# Tuning an antibody Fv against HPr kinase

Target, HPr kinase from Alphaproteobacteria: MNEFQANGGSNGSHNGGAGNGADGGDGALRRELQIVNKRGLHARASAKFVMLAETFEADITVSRCGETVGGTSIMGLMMLAAAPGTSIEIAASGPQAQEAMEALSALVADRFGEGE

Starting Fv, numbered sequentially along each chain: VH: EVKLHQSGAELVNPGASVKISCKAPGYTSKNPYLEWVKQRPGHGLEWIGEINLKNGNTNYNEKFKDKATFTADTSSNTAYMQLSSLTSDDSAVYYCAKYPFDYWGQGTTVTVSS VL: DIELTQSPSSMYASLGERVTITCKASQDVSVFFNWFQQKPGKSPKTLIYHARLLQDGVPSRFSGSGSGQDYSLIISSLEFEDMGIYYCLQYDELPYTFGGGTKLELK

Structure prediction before any mutation:
């Protein structure tokens, strides 16, 4: 049951200023990611996203079509209904925002570990 | 940054039990799992299992299900592993680590004398 | 259980050499993958977490790459202090499993 074993805040003192001043706005890094796995942002994919997001000392939100949900809410992510070929926007702020963005981008690009 | 501090080395008789502690001050994750790992001399590393320091939920490697018992003290962010019915195969260094294995404790050596 | 196969099991390399250690997982483990180093008599020290993120305090000569089932640890220019045993770990699915280790010795 490793989908529910993700931990956040693992590097709370590890804040090299990654990303917080990068965009000049609210301090949040933002990135648009295309959903590329065949099942989209369904329950297992959402759980893996949350597991990963929770390991960072960072505030993560995810947006699609004007809807914004918390990046650590499995139910919220599922309700975005992001199908293959659609895009989501990830916003990250806090001490590990840069690390979180890089890891989450990689997870999405890796099809959430689903071969397809 | 989380620093994990384990209890000291143990020399114990076969058939006895031992309880190892791992203190994780400052570990504030929403799901703060603490991992237990065994390393025998000349062998690789084996995951024993984990415990959530906040709610006490556990997951055990089936191989260790009858050997190890996890408990936690949420107020002190301390995890405990009890090893029972000790044999020479239990002589090892035992590590704790926090999920996602980014920080490790210093290890606790358990030696089961014959 | 997910099996991790490390290659090589041991190797000799010279100072300044580029060293690559590989780890193959029996199934896709995505970003839920670490590399760590263990020196004799010491606890493990994580070098790379979430497949490619460099741990705090680890020299930039270390890097991780790979995805899916195939992962590599790269030391761009070997230093004397890099001697030790290197392990990979997956934490995608229970039980979490480790590779068998790669012993790195200086020539």

All structures and outcomes here are computed predictions; no binding was measured.

## Step 1

VL Tyr49, in the framework, grazes target Phe56, Gln96 and Glu99. If the binder carried Tyr49Phe, would binding get stronger?

Prediction: No, it would weaken, so the starting Fv remains the working design. The pose shifts, and Phe49 grazes only target Phe56. The lost hydroxyl probably suited the polar side chains nearby.

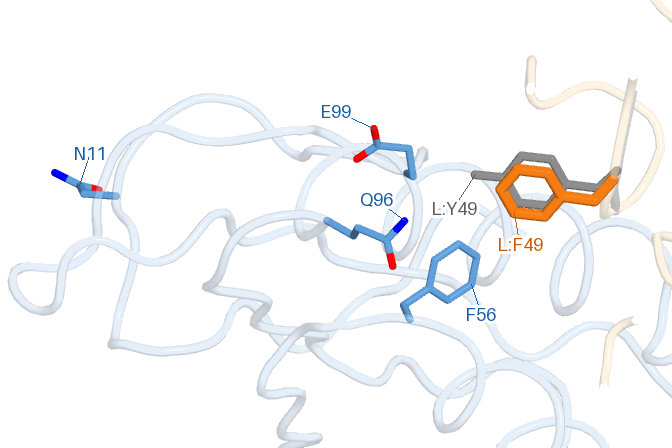
VL Tyr49Phe near target Phe56, Gln96 and Glu99, with the old side chain gray, the new one orange and target residues blue. Here and below, any dashes link polar atoms that lie close in one sampled model; the discussion ignores those that don't recur across predictions.

## Step 2

VL Leu53, in CDR-L2, rests against target Phe56, Glu99 and Glu102. Does Leu53Phe help or hurt?

Prediction: It hurts and is dropped. In a shifted pose, Phe53 meets target Glu99 and Ala103 but leaves Phe56. A rigid ring seems to fit here less well than leucine.

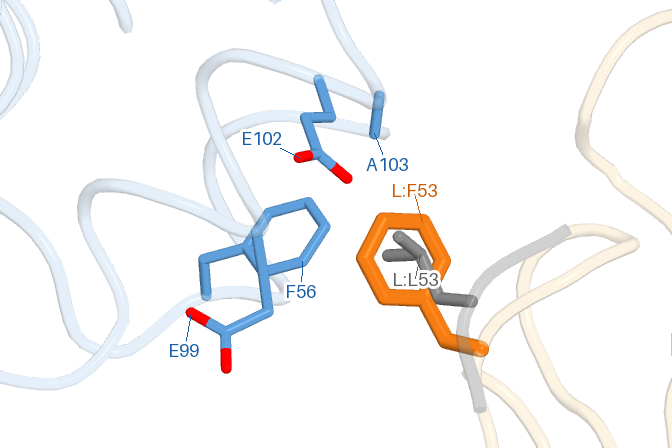
VL Leu53Phe with target Phe56, Glu99, Glu102 and Ala103.

## Step 3

VL Phe32, in CDR-L1, lies against target Lys48 and Leu52, while VL Tyr49 grazes target Phe56, Gln96 and Glu99. Is binding diminished in the Phe32Leu, Tyr49Gln variant?

Prediction: Yes, greatly, and both swaps are discarded. No reliable complex emerges. Losing aromatic surface may be the cause, but the two effects cannot be separated.

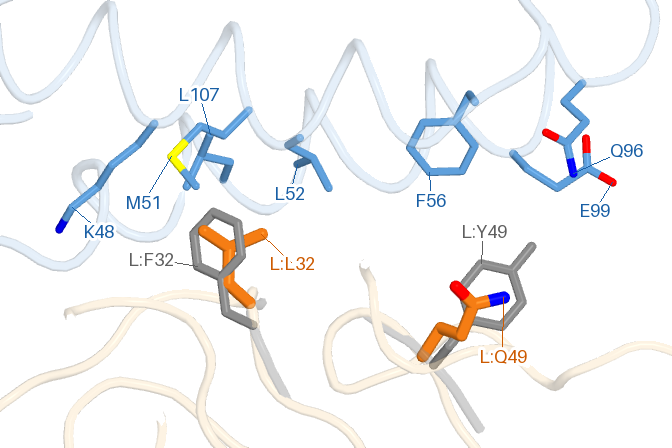
VL Phe32Leu and Tyr49Gln with target Lys48, Leu52 and Phe56.

## Step 4

VH Pro100 contacts target Thr55, VL Asp28 target Gly113, and VL Leu94 target Gln5. VL Ser30 skims target Leu107, Asp110 and Gly113. Would VH Pro100Ser with VL Asp28Gln, Ser30Leu and Leu94His strengthen binding?

Prediction: No, binding would weaken, and the working design stands. VH Ser100 and VL Gln28 keep their partners, and VL Leu30 packs against target Leu107, Asp110, Phe112 and Gly113. However, the pose shifts, VL His94 finds no steady partner, and VL Val31 loses target Ala106. Added packing apparently fails to offset the disturbance.

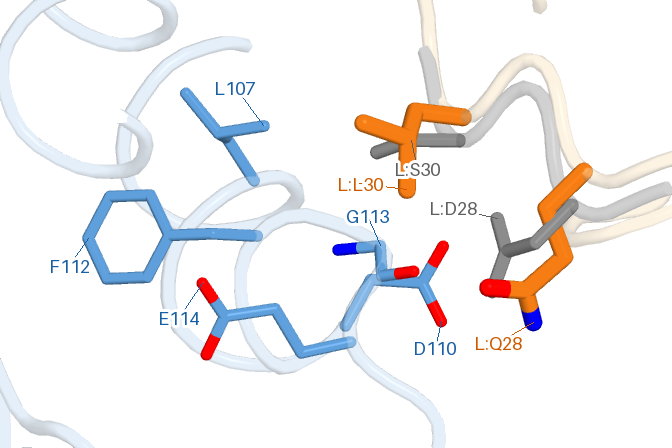
VL Ser30Leu and Asp28Gln with target Leu107, Asp110, Phe112 and Gly113.

## Step 5

VL Val31 nestles against target Leu52, Ala106 and Leu107, and VL Asp92 forms a salt bridge with target Lys48. Does combining Val31Arg and Asp92Tyr help or hurt?

Prediction: It hurts badly and is rejected. The binder has no dependable placement. Burying charge in a hydrophobic patch and removing a salt bridge are both plausible causes.

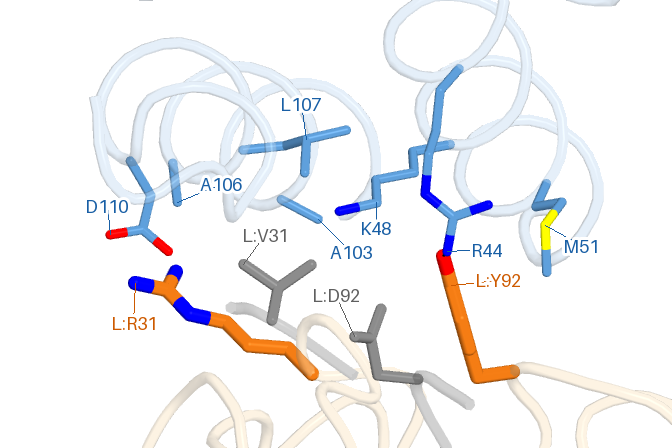
VL Asp92Tyr and Val31Arg with target Lys48, Ala106 and Leu107.

## Step 6

VH Asn57, in CDR-H2, has no lasting contact with the target. Is binding diminished in the Asn57Glu variant?

Prediction: No, it is enhanced, and this becomes the working design. The pose shifts, but VH Glu57 also lacks a steady partner, so its contacts do not explain the gain.

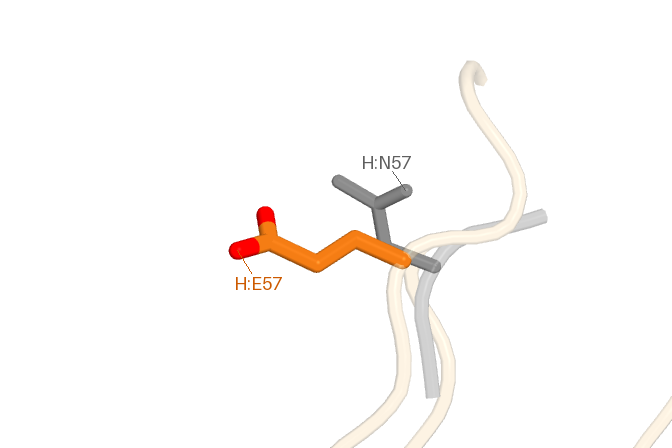
VH Asn57Glu, with no target residue close enough to draw.

## Step 7

VH Lys30 touches target Glu54 and hydrogen-bonds to Thr72. VL Ser30 hydrogen-bonds to target Asp110, and VL Val31 sits on target Leu52, Ala106 and Leu107. VL His50 contacts target Leu52, Thr55 and Phe56, hydrogen-bonding to the threonine. Would VH Lys30His with VL Ser30Arg, Val31Glu and His50Met strengthen binding?

Prediction: No, it would weaken sharply, so none is kept. No trustworthy pose is found. Charge at the hydrophobic VL 31 site is one suspect among several.

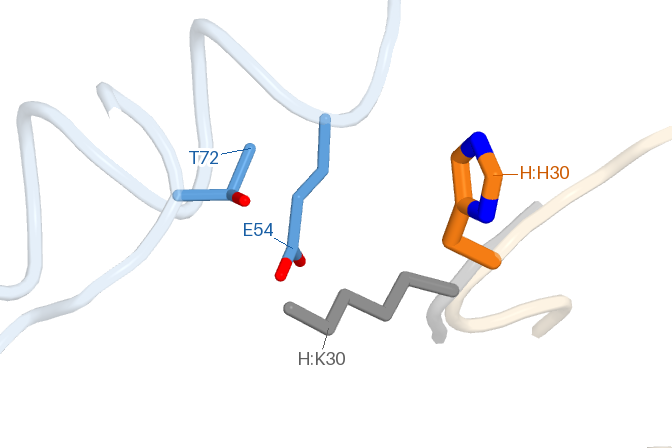
VH Lys30His, overlaid on the earlier pose, with target Glu54 and Thr72.

## Step 8

VL Leu53 now rests on target Phe56 and Glu99. Does Leu53Tyr help or hurt?

Prediction: It hurts severely, and leucine stays. Tyr53 packs against target Glu99 and Ala103 and hydrogen-bonds to their backbone. Like Phe53, it abandons target Phe56, suggesting that this hydrophobic contact matters more than the new bonds.

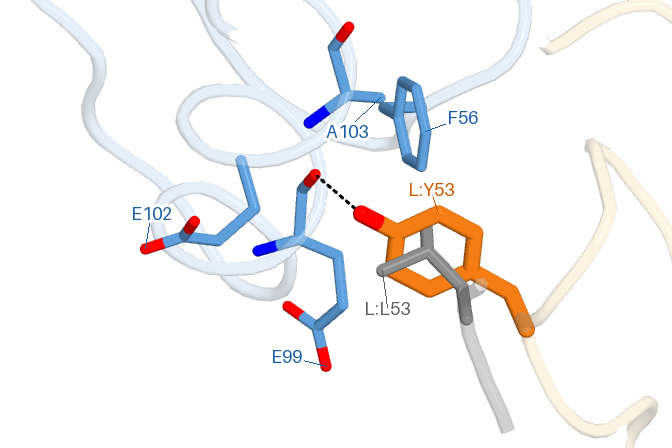
VL Leu53Tyr with target Phe56, Glu99 and Ala103.

## Step 9

VL Val31 contacts target Leu52, Ala106 and Leu107, while VL Glu93, in CDR-L3, forms a salt bridge with target Arg44. Is binding diminished in the Val31Leu, Glu93Ala variant?

Prediction: Yes, greatly, and the pair is dropped. The bridge disappears, and VL Leu31 moves to target Ala106 and Asp110, leaving both leucines. VL His50 also loses its bond to target Thr55. Extra bulk, lost charge or both may be responsible.

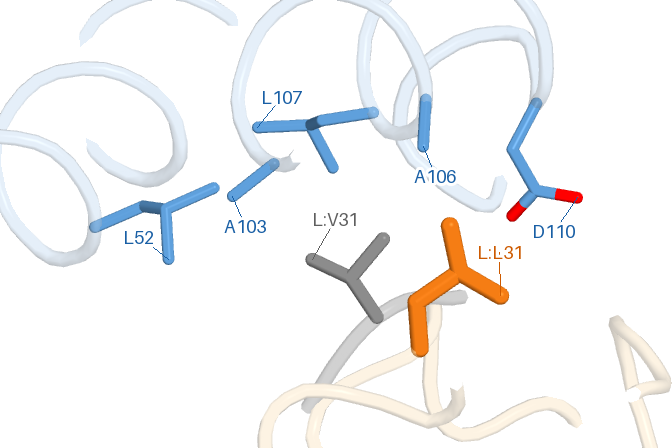
VL Val31Leu with target Leu52, Ala106, Leu107 and Asp110.

## Step 10

In CDR-H1, VH Asn31 hydrogen-bonds to target Glu54, while VH Leu34 has no steady target contact. With Asn31Ser and Leu34Met, would binding get stronger?

Prediction: Yes, and both join the working design. VH Ser31 lies against target Glu54 and forms a backbone-to-backbone hydrogen bond with it; VH Met34 remains out of contact. A smaller residue may let the loop approach more closely, though neither swap is tested alone.

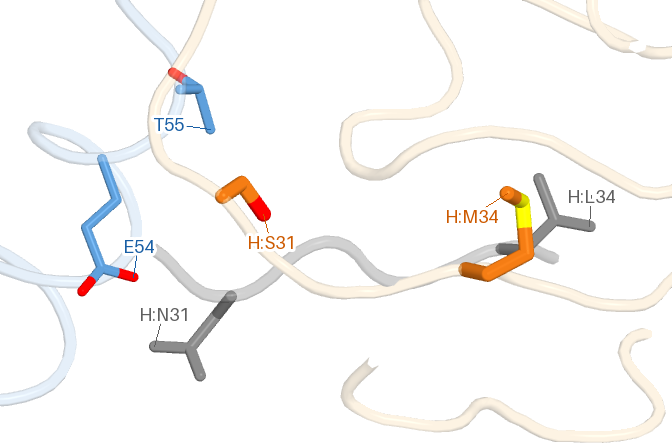
VH Asn31Ser and Leu34Met near target Glu54 and Thr55.

## Step 11

VH Pro32 brushes target Glu54, and VH Tyr33 leans on target Met51. Does combining Pro32Gly and Tyr33Leu help or hurt?

Prediction: It helps, and both are carried forward. The pose shifts, VH Gly32 has no steady contact, and VH Leu33 only brushes target Met51. Reduced contact does not explain the gain; a more flexible, less bulky loop might settle better.

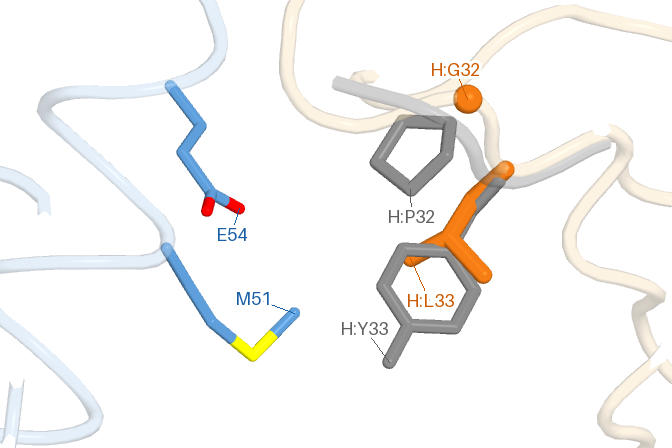
VH Tyr33Leu and Pro32Gly with target Met51 and Glu54.

## Step 12

VL Val31 still occupies the patch formed by target Leu52, Ala106 and Leu107. Is binding diminished in the Val31His variant?

Prediction: Yes, sharply, so valine stays. VL His31 holds no steady contact, and the hydrogen bonds from VL Ser30 to target Asp110 and VL His50 to target Thr55 vanish. This lone swap suggests a site suited to a small hydrophobic residue, consistent with the variants carrying Arg, Glu or Leu here.

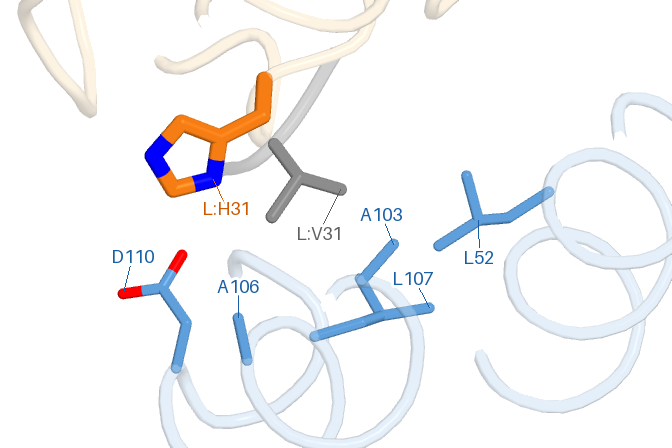
VL Val31His with target Leu52, Ala106 and Leu107.

## Step 13

VL His50 lies against target Leu52, Thr55 and Phe56, hydrogen-bonding to Thr55, and VL Glu93 pairs with target Arg44. Would His50Ile with Glu93Trp strengthen binding?

Prediction: No, it would weaken greatly, and both are discarded. VL Ile50 keeps target Leu52 and Phe56 but loses Thr55, while VL Trp93 merely packs against target Arg44. The pose shifts and CDR-L1 sheds contacts. Nonpolar packing seems a poor substitute for these polar links.

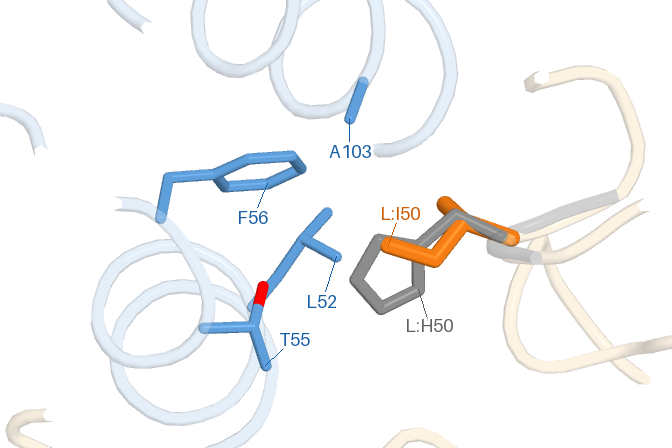
VL His50Ile with target Leu52, Thr55 and Phe56.

## Step 14

VH Ser29, in CDR-H1, skims target Glu54. Does Ser29Asn help or hurt?

Prediction: Neither, so the working design is unchanged. VH Asn29 reaches target Thr55 and Phe56 and hydrogen-bonds to the Thr55 backbone, while VH Lys30 and Ser31 gain backbone bonds to target Glu54. Why these additions bring no clear benefit is unexplained.

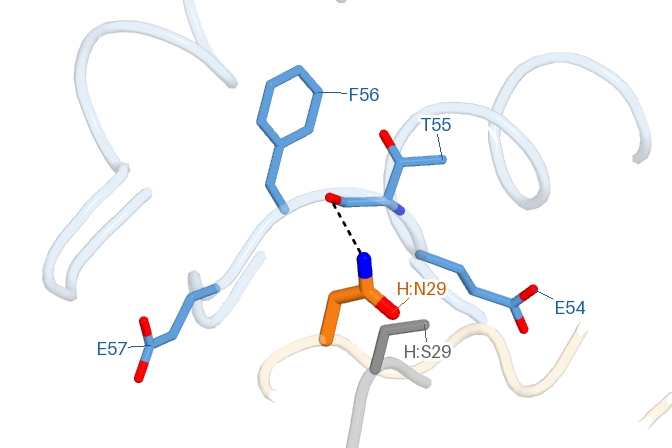
VH Ser29Asn with target Glu54, Thr55 and Phe56.

## Step 15

VH Thr28 and Asp102 have no steady target contacts, VH Ser29 skims target Glu54, and VL Arg52 grazes target Glu102. Is binding diminished by VH Thr28His, Ser29Asn and Asp102Asn together with VL Arg52Leu?

Prediction: No, it is enhanced, and all four enter the working design. VH His28 meets target Glu57, VH Asn29 rests on target Thr55 and Phe56, and the backbone bonds to target Glu54 reappear. VH Asn102 stays out of contact, while VL Leu52 grazes target Glu102 and Ala106. Since Ser29Asn alone makes little difference, another swap or the combination probably accounts for the gain.

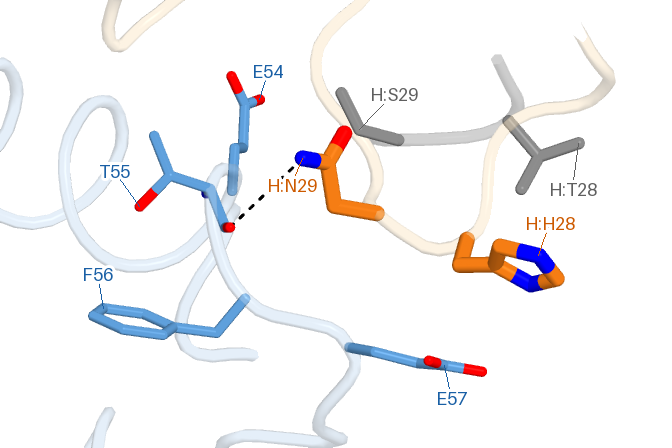
VH Ser29Asn and Thr28His with target Thr55, Phe56 and Glu57.

## Step 16

VH Ser31 shares a backbone bond with target Glu54, and VH Leu33 brushes target Met51. VL Ser30 hydrogen-bonds to target Asp110, and VL Phe32 covers target Lys48, Leu52 and Leu107. Would VH Ser31Arg and Leu33Arg with VL Ser30Lys and Phe32Leu strengthen binding?

Prediction: No, it would weaken drastically, and all are dropped. No credible complex forms. Long, charged side chains may crowd the interface, and Phe32Leu, also present in step 3, is another suspect.

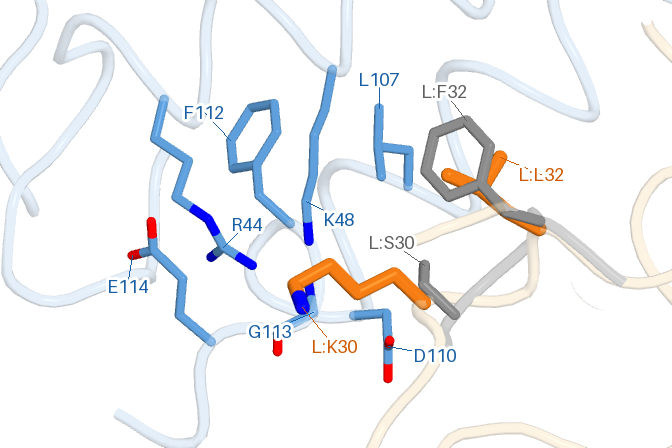
VL Phe32Leu and Ser30Lys, overlaid on the earlier pose, with target Lys48, Leu107 and Asp110.

## Step 17

VH Lys30 rests on target Glu54, bonds to the backbone of Glu54 and Ala58, and forms a salt bridge with Asp59. VH Tyr99, in CDR-H3, contacts target Met51 and Thr55. Does combining Lys30Arg and Tyr99Trp help or hurt?

Prediction: It hurts and is not kept. VH Arg30 preserves lysine's contacts, but VH Trp99 loses target Thr55 and VH His28 loses target Glu57. The larger ring is the likelier cause, though it is not tested alone.

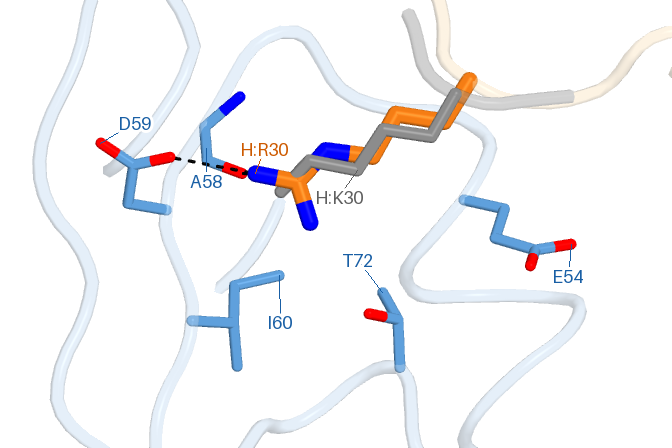
VH Lys30Arg with target Glu54, Ala58 and Asp59.

## Step 18

VH Lys30 engages target Glu54, Ala58 and Asp59. VL Asp28 touches target Gly113 near the like-charged Asp110, VL Ser30 hydrogen-bonds to that aspartate, and VL Glu93 pairs with target Arg44. Is binding diminished by VH Lys30His with VL Asp28Asn, Ser30His and Glu93Trp?

Prediction: Yes, greatly, so the working design stands. The binder adopts a different pose. VH His30 only grazes target Ile74, VL Asn28 has no steady partner, VL His30 skims target Asp110, and VL Trp93 lands on target Asp110 and Gly113. Losing both salt bridges probably outweighs any relief of charge repulsion.

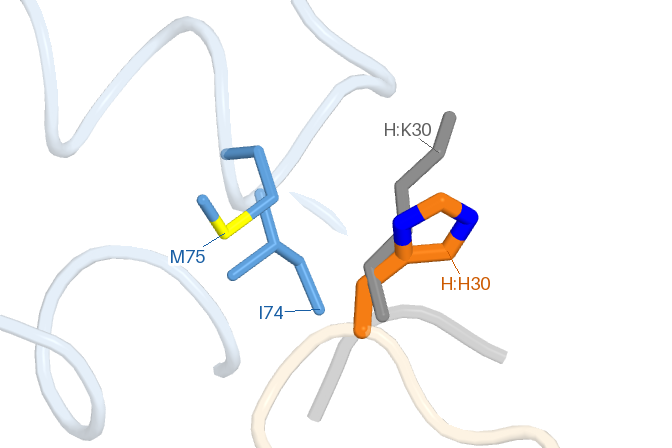
VH Lys30His near target Ile74 and Met75, with the earlier binder overlaid on the variant's pose.

## What the predictions favor

The best design comes from step 15 and is predicted to bind far better than the start, with a confidently modelled interface. It carries VH Thr28His, Ser29Asn, Asn31Ser, Pro32Gly, Tyr33Leu, Leu34Met, Asn57Glu and Asp102Asn, plus VL Arg52Leu.

Final sequence: VH: EVKLHQSGAELVNPGASVKISCKAPGYHNKSGLMEWVKQRPGHGLEWIGEINLKNGETNYNEKFKDKATFTADTSSNTAYMQLSSLTSDDSAVYYCAKYPFNYWGQGTTVTVSS VL: DIELTQSPSSMYASLGERVTITCKASQDVSVFFNWFQQKPGKSPKTLIYHALLLQDGVPSRFSGSGSGQDYSLIISSLEFEDMGIYYCLQYDELPYTFGGGTKLELK

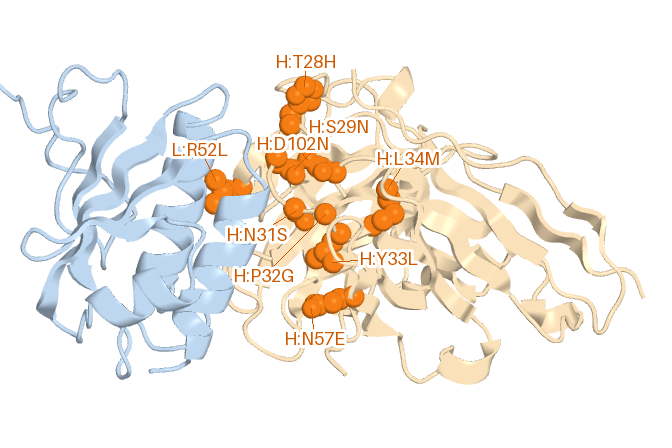
The final complex, with the target pale blue, the binder pale orange and side chains changed from the start as orange spheres.

On the target's helices, the predictions favor closely fitted packing: a small hydrophobic VL Val31 against target Leu52, Ala106 and Leu107, an aromatic VL Phe32 beside it, and an aliphatic VL Leu53 against neighboring target Phe56. VL Tyr49 does better with its hydroxyl. VL His50, VH Tyr99 and VH Pro100 gather around target Thr55, with histidine supplying a hydrogen bond.

Around this core, the favored designs keep acidic VL Asp92 and Glu93 opposite target Lys48 and Arg44, a small polar VL Ser30 at target Asp110, and basic VH Lys30 at target Asp59, although evidence for these comes from combined swaps. Most accepted changes lie in CDR-H1, which ends up along target Glu54 to Asp59.

The predictions argue against bulk or charge at VL 31, aromatic rings at VL 53, and giving up salt bridges or established packing for new contacts.